Nanobody recognition of a Fusobacterium FecR C-terminal domain-containing protein

The surface in question spans strand segments, nearby loops and part of a helix, and mixes acidic side chains with aromatic and aliphatic ones. It belongs to a FecR C-terminal domain-containing protein from Fusobacterium, possibly a single domain of it, and the binder covering it is a nanobody. Every structure and binding outcome here is computed rather than measured.

Target sequence: MKRFTLTIFLILNTLIFSSALNRDIDIIDMPLHEVLAVLSKETGKNLICSKEAKDIVIDTYFNKGEDVNSVLQFLAETYDLSLKKENNTTIFIK

Starting nanobody: DVQLVESGGGLVQPGGSLRLSCAASESISSIDSMAWYRQGPGEQRELVAVIVRKDRTYYADSVKGRFTISRDNAKNMVYLLMSNLRPEDTAVYYCNRNGRGPWGQGTQVTVSS

Here is the predicted structure of the unmutated complex.
């Protein structure tokens, strides 16, 4: 029982660290397609957007350690975009 | 051009509190972000706190847990509540949009016993 609990804890901790931002990211008046390139590099996810969304100006801040899925959802909700996920690809759609 | 006027600075003892205010000459309700910077004697200007859309905030490590940035879009005001002030917080404080000019004259905060 104690051994099973420890295994679950280690698995959860590993997933948390692998899915979190490695540094603070300060985004000052940057078009969405450039923001997604930065986040793709930081997260290893393939992040792209529709043509209609590519030049939306983004101004925000993300802290080191924030959950990546929460960051993507915040971007979508804040800038009135939809997300479509297929495997390791996330598409931001206007 | 938007003019930003800082106020509320002064002389306080260590452990004291101050609330700084930043008044904008034009509406800030459509502005995506505002920030506070500070510049100590002989130092470069450094970022202290940021507020962005949905009132999401960021703080420099040196002020986390002691400073709070907020805004009132109806009044075109941004605030910095500073608590538990330390001598190293002594600086001229500026509000600005993303570190770009023009800069205001700032408001002096001096923390001394």
């Amino acid at each position: 029982m104690k051994r099973f609990t420890l295994t679950i804890f280690l698995i959860l901790n590993t997933l948390i660290f692998s899915s979190a931002l490695n540094r603070d990211i300060d985004i000052i008046d940057m078009p969405l397609h450039e923001v997604l390139a930065v986040l793709s590099k930081e997260t290893g996810k393939n992040l792209i957007c529709s043509k209609e969304a590519k030049d939306i100006v983004i101004d925000t801040y993300f802290n080191k350690g924030e959950d990546v899925n929460s960051v993507l959802q915040f971007l979508a909700e804040t800038y009135d975009l939809s997300l479509k996920k297929e495997n390791n690809t996330t598409i931001f759609i206007k | 051009d938007v003019q930003l006027v800082e106020s509320g600075g002064g002389l306080v003892q260590p452990g004291g509190s101050l609330r700084l205010s930043c008044a904008a000459s034009e509406s800030i309700s459509s502005i995506d972000s505002m920030a506070w910077y500070r510049q100590g004697p002989g130092e470069q200007r450094e970022l202290v706190a940021v507020i962005v859309r949905k009132d999401r905030t960021y703080y420099a490590d040196s002020v986390k847990g002691r400073f709070t940035i907020s805004r009132d879009n109806a009044k075109n005001m941004v605030y910095l509540l500073m608590s538990n002030l330390r001598p190293e917080d002594t600086a001229v404080y500026y509000c600005n949009r993303n570190g770009r000019g023009p800069w205001g004259q700032g408001t002096q905060v001096t923390v001394s016993s």

Residues are numbered sequentially along each chain, without an antibody numbering scheme. The nanobody reaches the target with all three of its binding loops, CDR1, CDR2 and CDR3. Each round mutates the running best, initially the starting nanobody, and mutations carry forward only if predicted binding improves.

Round 1. The D32K+R100A variant is predicted to engage the target far less strongly than the running best. Binder D32 in CDR1 lies against the like-charged target D59, while R100 in CDR3 forms a salt bridge with target D29. Lysine could relieve the repulsion, but alanine gives up the bridge. No reliable complex emerges, and the two effects cannot be separated.

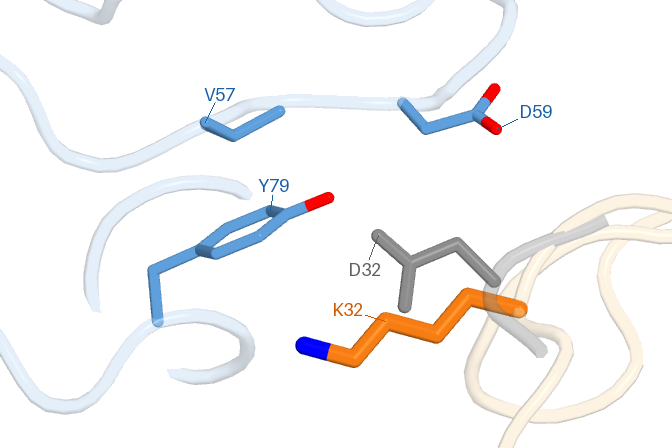
D32K overlaid on the earlier pose near target V57, D59 and Y79, with the old side chain gray, the new one orange and target residues blue. Here and below, any dashes link polar atoms that lie close in one sampled model; the discussion ignores those that don't recur across predictions.

Round 2. R53L+Y58N greatly weakens predicted binding. In CDR2, R53 rests against target T78 and Y79 and hydrogen-bonds to the T78 backbone, while Y58 lies against target Y61. Leucine cannot donate that bond and asparagine has no ring, so either may explain why the placement becomes uncertain.

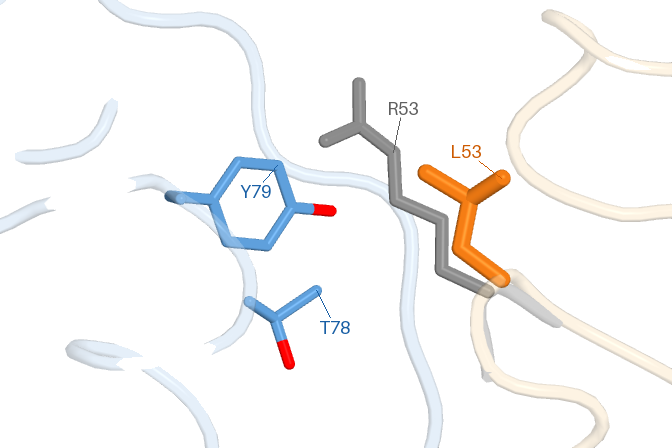
R53L overlaid on the earlier pose, beside target T78 and Y79.

Round 3. The D32F mutation severely compromises computed affinity. Phenylalanine removes the negative charge next to target D59, yet the binder finds no dependable position. Relieving that repulsion is apparently not enough, and the contacts do not explain the loss.

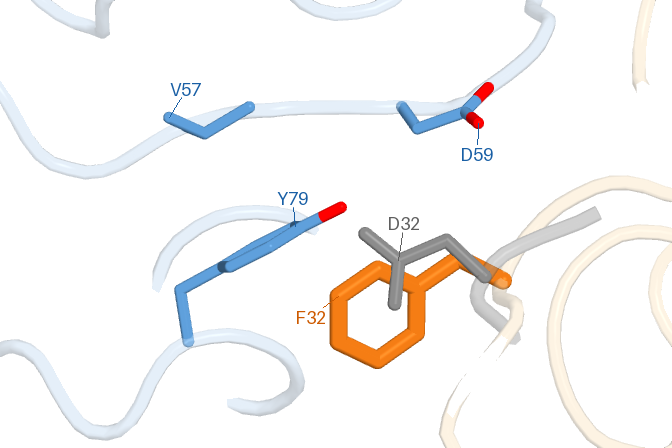
D32F overlaid on the earlier pose, near target V57, D59 and Y79.

Round 4. For the D32F+S33R variant, the predicted strength of binding grows greatly. Binder F32 leaves target D59 and settles against T78 and Y79 on the helix. Binder R33 trades the serine's hydrogen bond to target D59 for a salt bridge with D26 and contact with I28 and D59. In CDR2, V50 and V52 gain contact with target Y61, and V52 with target F74. Meanwhile, binder R53 loses target Y79 and its bond to the T78 backbone, and binder K54 loses target F74. Since D32F alone fares poorly, arginine probably supplies an anchor that lets the ring find its place. This variant becomes the running best.

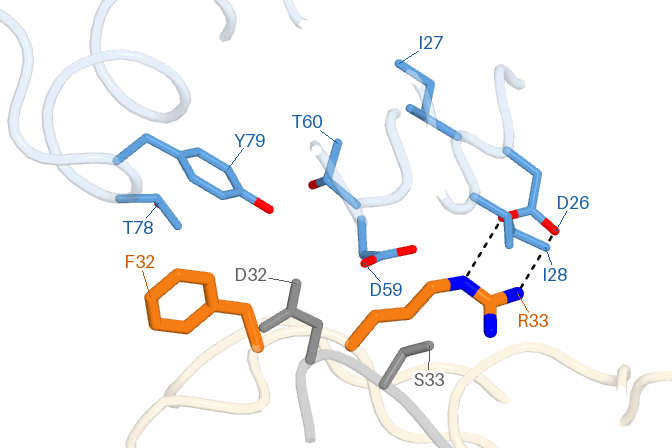
D32F+S33R with target D26, I28, D59, T78 and Y79.

Round 5. Were the binder to take on R56I, the expected result would be a large loss of binding. R56 in CDR2 lies along target F62 and F74 and forms a salt bridge with target E66. Short, branched and uncharged, isoleucine cannot do both jobs, and no convincing complex is found.

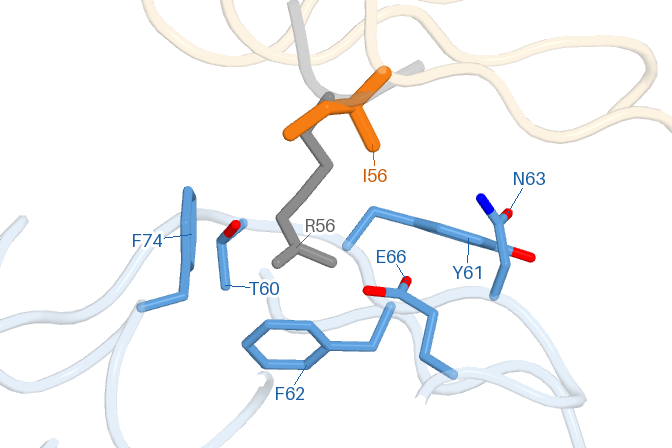
R56I with target F62, E66 and F74.

Round 6. The R56M variant is modelled to engage the target much less strongly than the running best. Methionine keeps a long, flexible chain that might suit target F62 and F74, but has no charge for E66. The binder's placement is again unresolved, suggesting that nonpolar reach is insufficient.

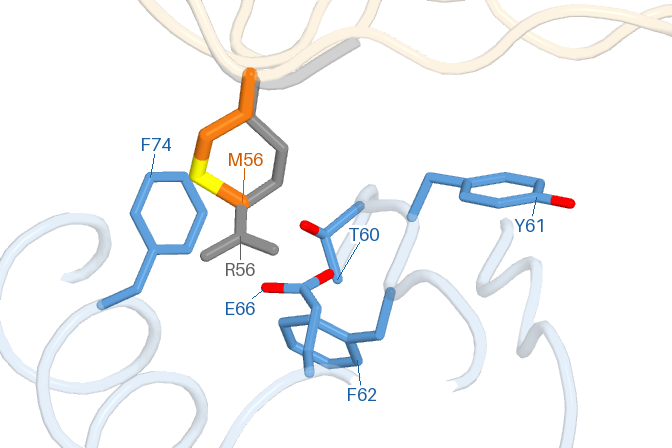
R56M overlaid on the earlier pose, near target F62, E66 and F74.

Round 7. R56L sharply weakens predicted binding. Leucine also forfeits the bridge to target E66 and gives no trustworthy arrangement. Three hydrophobic shapes now fare alike, which points to a need for arginine's charged tip.

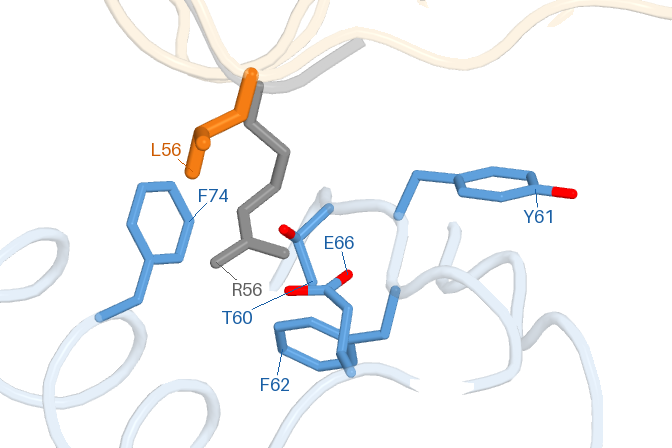
R56L overlaid on the earlier pose, with target F62, E66 and F74.

Round 8. The F32L+R56K pair heavily compromises computed affinity, leaving the pose in doubt. Leucine removes the ring that meets target T78 and Y79. Lysine keeps a charge for target E66 but lacks arginine's flat guanidinium group, which generally suits aromatic neighbours. Either change could be responsible.

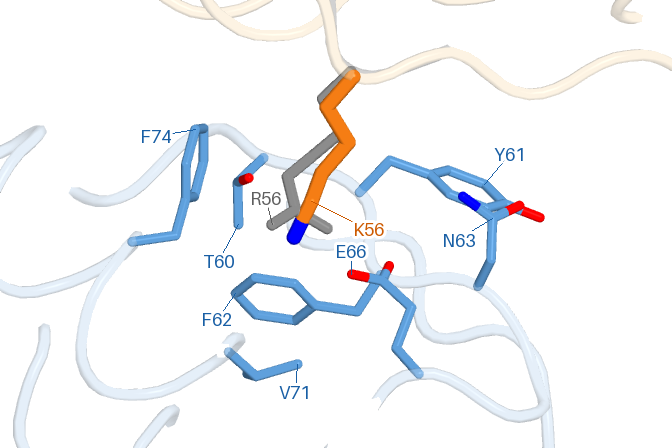
R56K overlaid on the earlier pose, near target F62, E66 and F74.

Round 9. For the V50L+R97V variant, the predicted strength of binding shrinks greatly. In the running best, V50 touches target Y61, and R97 in CDR3 forms a salt bridge with target D59. Leucine may crowd the first contact and valine cannot make the second, but without a well-defined complex the cause stays open.

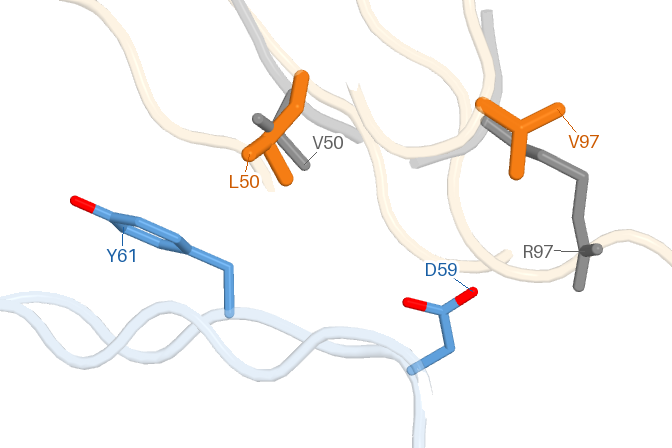
V50L+R97V with target D59 and Y61.

Round 10. Were the binder to take on V50F+R97S, a large loss of binding would be expected. The nanobody adopts a different pose, with F50 against target T60 and F74 instead of Y61. Binder S97 has no stable contact to replace the bridge to target D59. The new aromatic contact apparently does not repay the disruption.

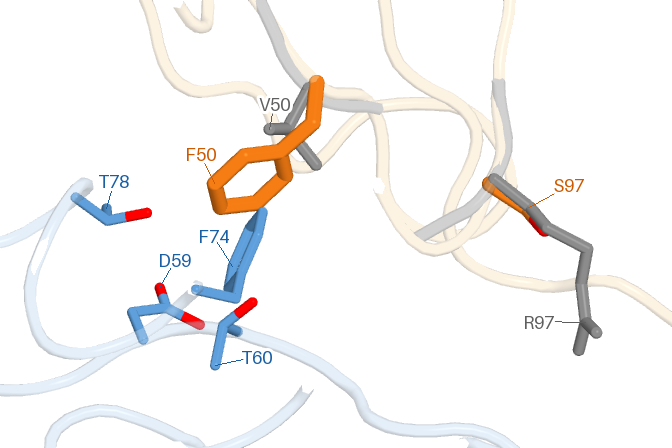
V50F+R97S, with the old binder laid onto the new pose, near target D59, T60, F74 and T78.

Round 11. The R97N+R100E variant is predicted to engage the target far less strongly than the running best. It removes the CDR3 charges that pair with target D59 and D29, and puts an acid where D29 would repel it. This electrostatic mismatch plausibly explains why no clear binding mode remains.

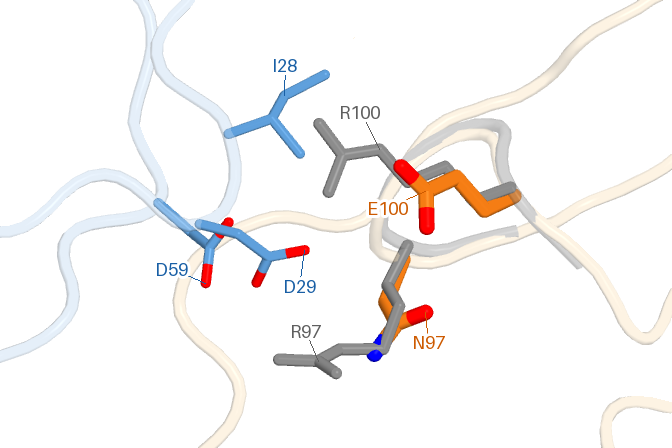
R97N+R100E overlaid on the earlier pose, near target I28, D29 and D59.

Round 12. V52I greatly weakens modelled binding. Binder V52 fits against target T60, Y61 and F74, and isoleucine retains only the first two. The neighbouring binder R53 also loses its contact with target F74 and a hydrogen bond to T78. One extra methylene seems enough to unseat CDR2 from the helix.

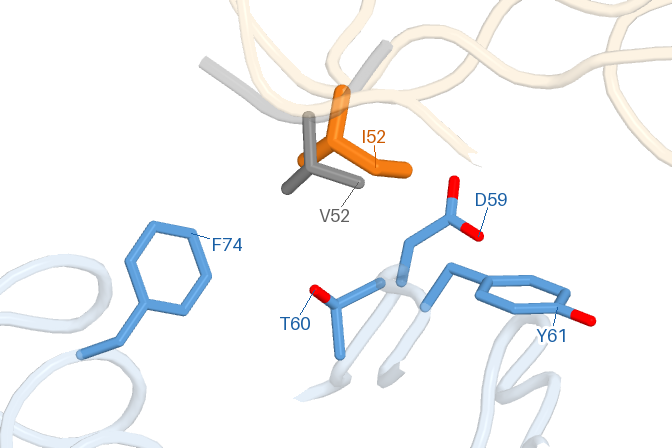
V52I with target T60, Y61 and F74.

Round 13. The Y58W mutation boosts predicted affinity. Like the tyrosine, tryptophan lies against target Y61, and it adds hydrogen bonds to target D24 and Y61. Farther away, binder N98 gains a hydrogen bond to target D29. A broader ring able to make polar contacts appears to suit this partly aromatic, partly acidic spot. The variant becomes the running best.

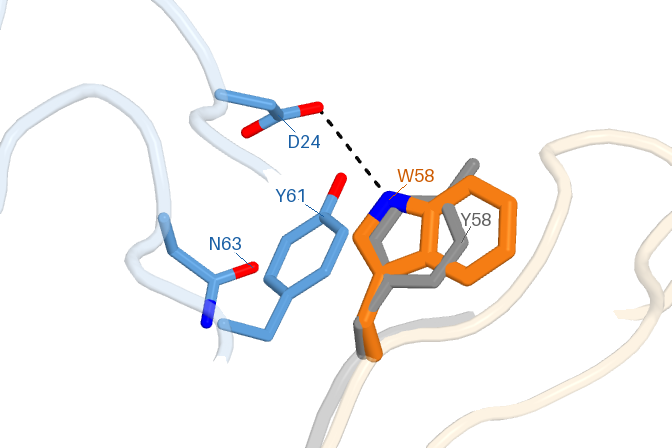
Y58W with target D24, Y61 and N63.

Round 14. For the F32D variant, the computed strength of binding shrinks sharply. The restored aspartate makes no lasting contact, whereas phenylalanine rests on target T78 and Y79. The pose shifts, and binder V52, R53 and R56 lose, respectively, contact with target Y61, a hydrogen bond to T78 and contact with F62. With R33 present, the ring thus appears to brace the wider interface.

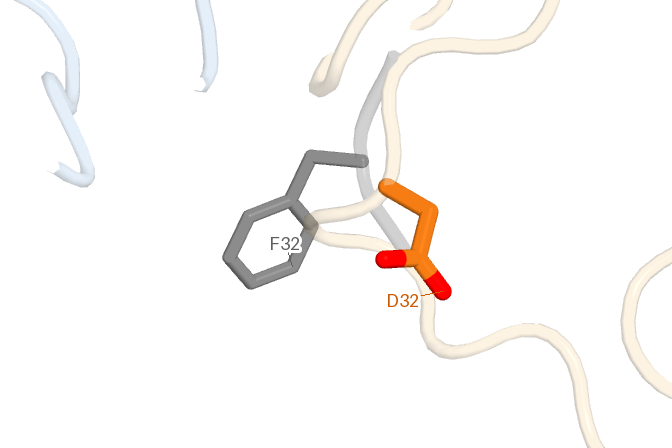
F32D, with the old binder laid onto the new pose and no target residue close enough to be drawn.

Round 15. Were the binder to take on V52D+R53L, the predicted result would be a large loss of binding. Aspartate brings a charge to the snug site at target T60, Y61 and F74, while leucine gives up arginine's hydrogen bond to target T78. Both could contribute to the lack of a credible complex.

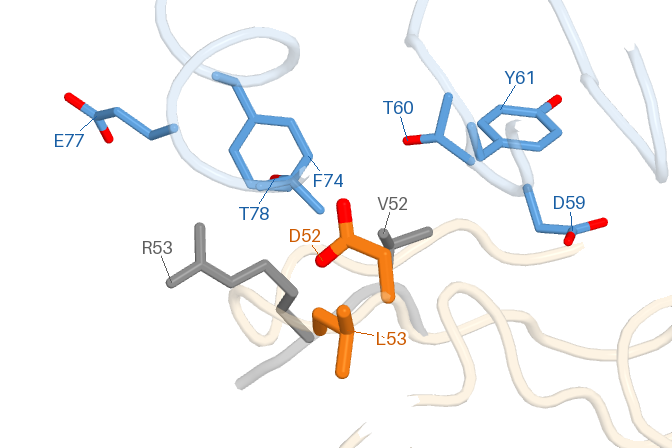
V52D+R53L overlaid on the earlier pose, near target T60, Y61, F74 and T78.

Round 16. The R56I+T57S variant is expected to engage the target much less strongly than the running best, and its placement is uncertain. T57 in CDR2 makes a backbone hydrogen bond to target N63, which serine could in principle keep. Losing the bridge to target E66 is the likelier cause, given how R56I fares alone.

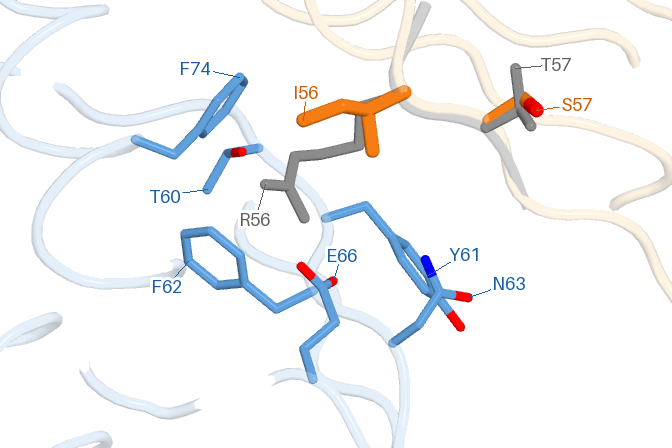
R56I+T57S overlaid on the earlier pose, near target F62, N63, E66 and F74.

Round 17. V50D+W58I severely weakens predicted binding, and no firm pose results. Both binder positions cover target Y61. Aspartate is costly to bury there, and isoleucine offers neither tryptophan's broad face nor its hydrogen bonding to target D24 and Y61, so either may be at fault.

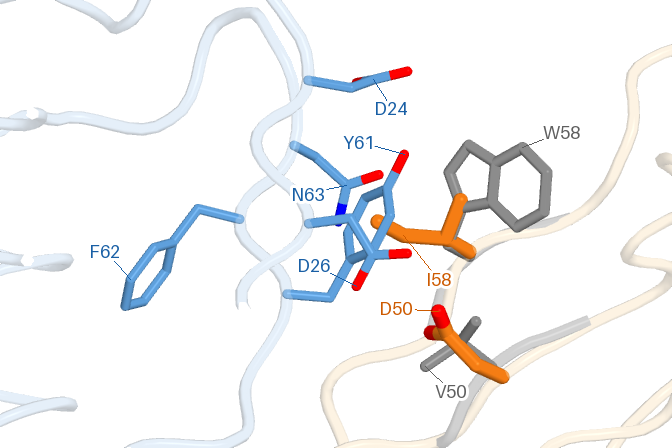
V50D+W58I overlaid on the earlier pose, near target D24, Y61 and N63.

Round 18. The R33G+R56K pair greatly compromises computed affinity, with no reliable docking. Glycine removes the bridge to target D26 and the contacts with I28 and D59. Lysine again replaces the arginine facing target E66, but never appears alone, so its own effect remains unknown.

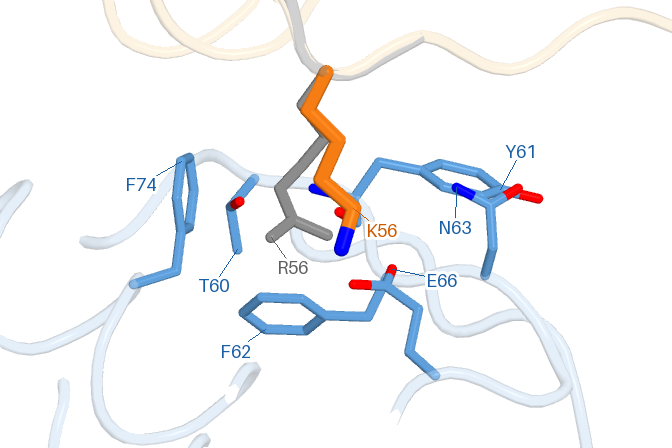
R56K overlaid on the earlier pose, with target F62, E66 and F74.

The best design overall comes from round 13 and carries D32F+S33R+Y58W. Its interface is modelled with confidence, and it is predicted to bind far better than the starting nanobody.

Final nanobody: DVQLVESGGGLVQPGGSLRLSCAASESISSIFRMAWYRQGPGEQRELVAVIVRKDRTWYADSVKGRFTISRDNAKNMVYLLMSNLRPEDTAVYYCNRNGRGPWGQGTQVTVSS

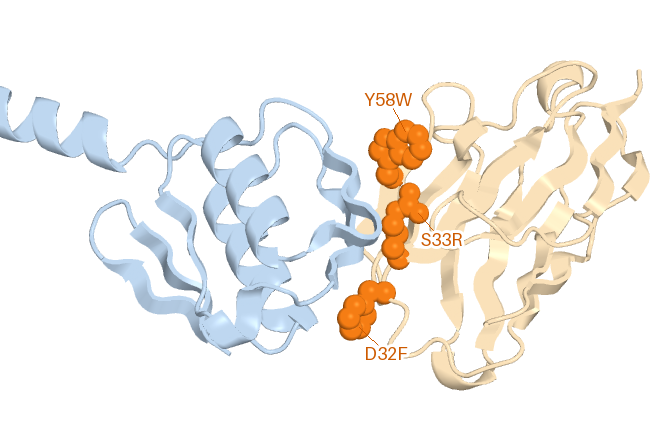
The whole final complex, with the target pale blue, the binder pale orange and the side chains that differ from the start as orange spheres.

The predictions favor a binder that meets this target's acids with arginines and its rings with closely fitted side chains. In CDR1, they favor F32 against target T78 and Y79 together with R33 reaching target D26. In CDR2, they favor a compact valine at 52 against target T60, Y61 and F74, arginine at 56 spanning target F62, F74 and E66, and tryptophan at 58 beside target Y61 and D24.

Binder V50 against target Y61, R53 at the helix, R100 opposite target D29 and R97 also seem worth keeping. Each is changed only alongside another mutation, however, and the bridge from R97 to target D59 is not among the final design's contacts. The changes to avoid are hydrophobic replacements for R56, extra bulk at 52, aspartate at 32 once R33 is present, and phenylalanine at 32 without that arginine.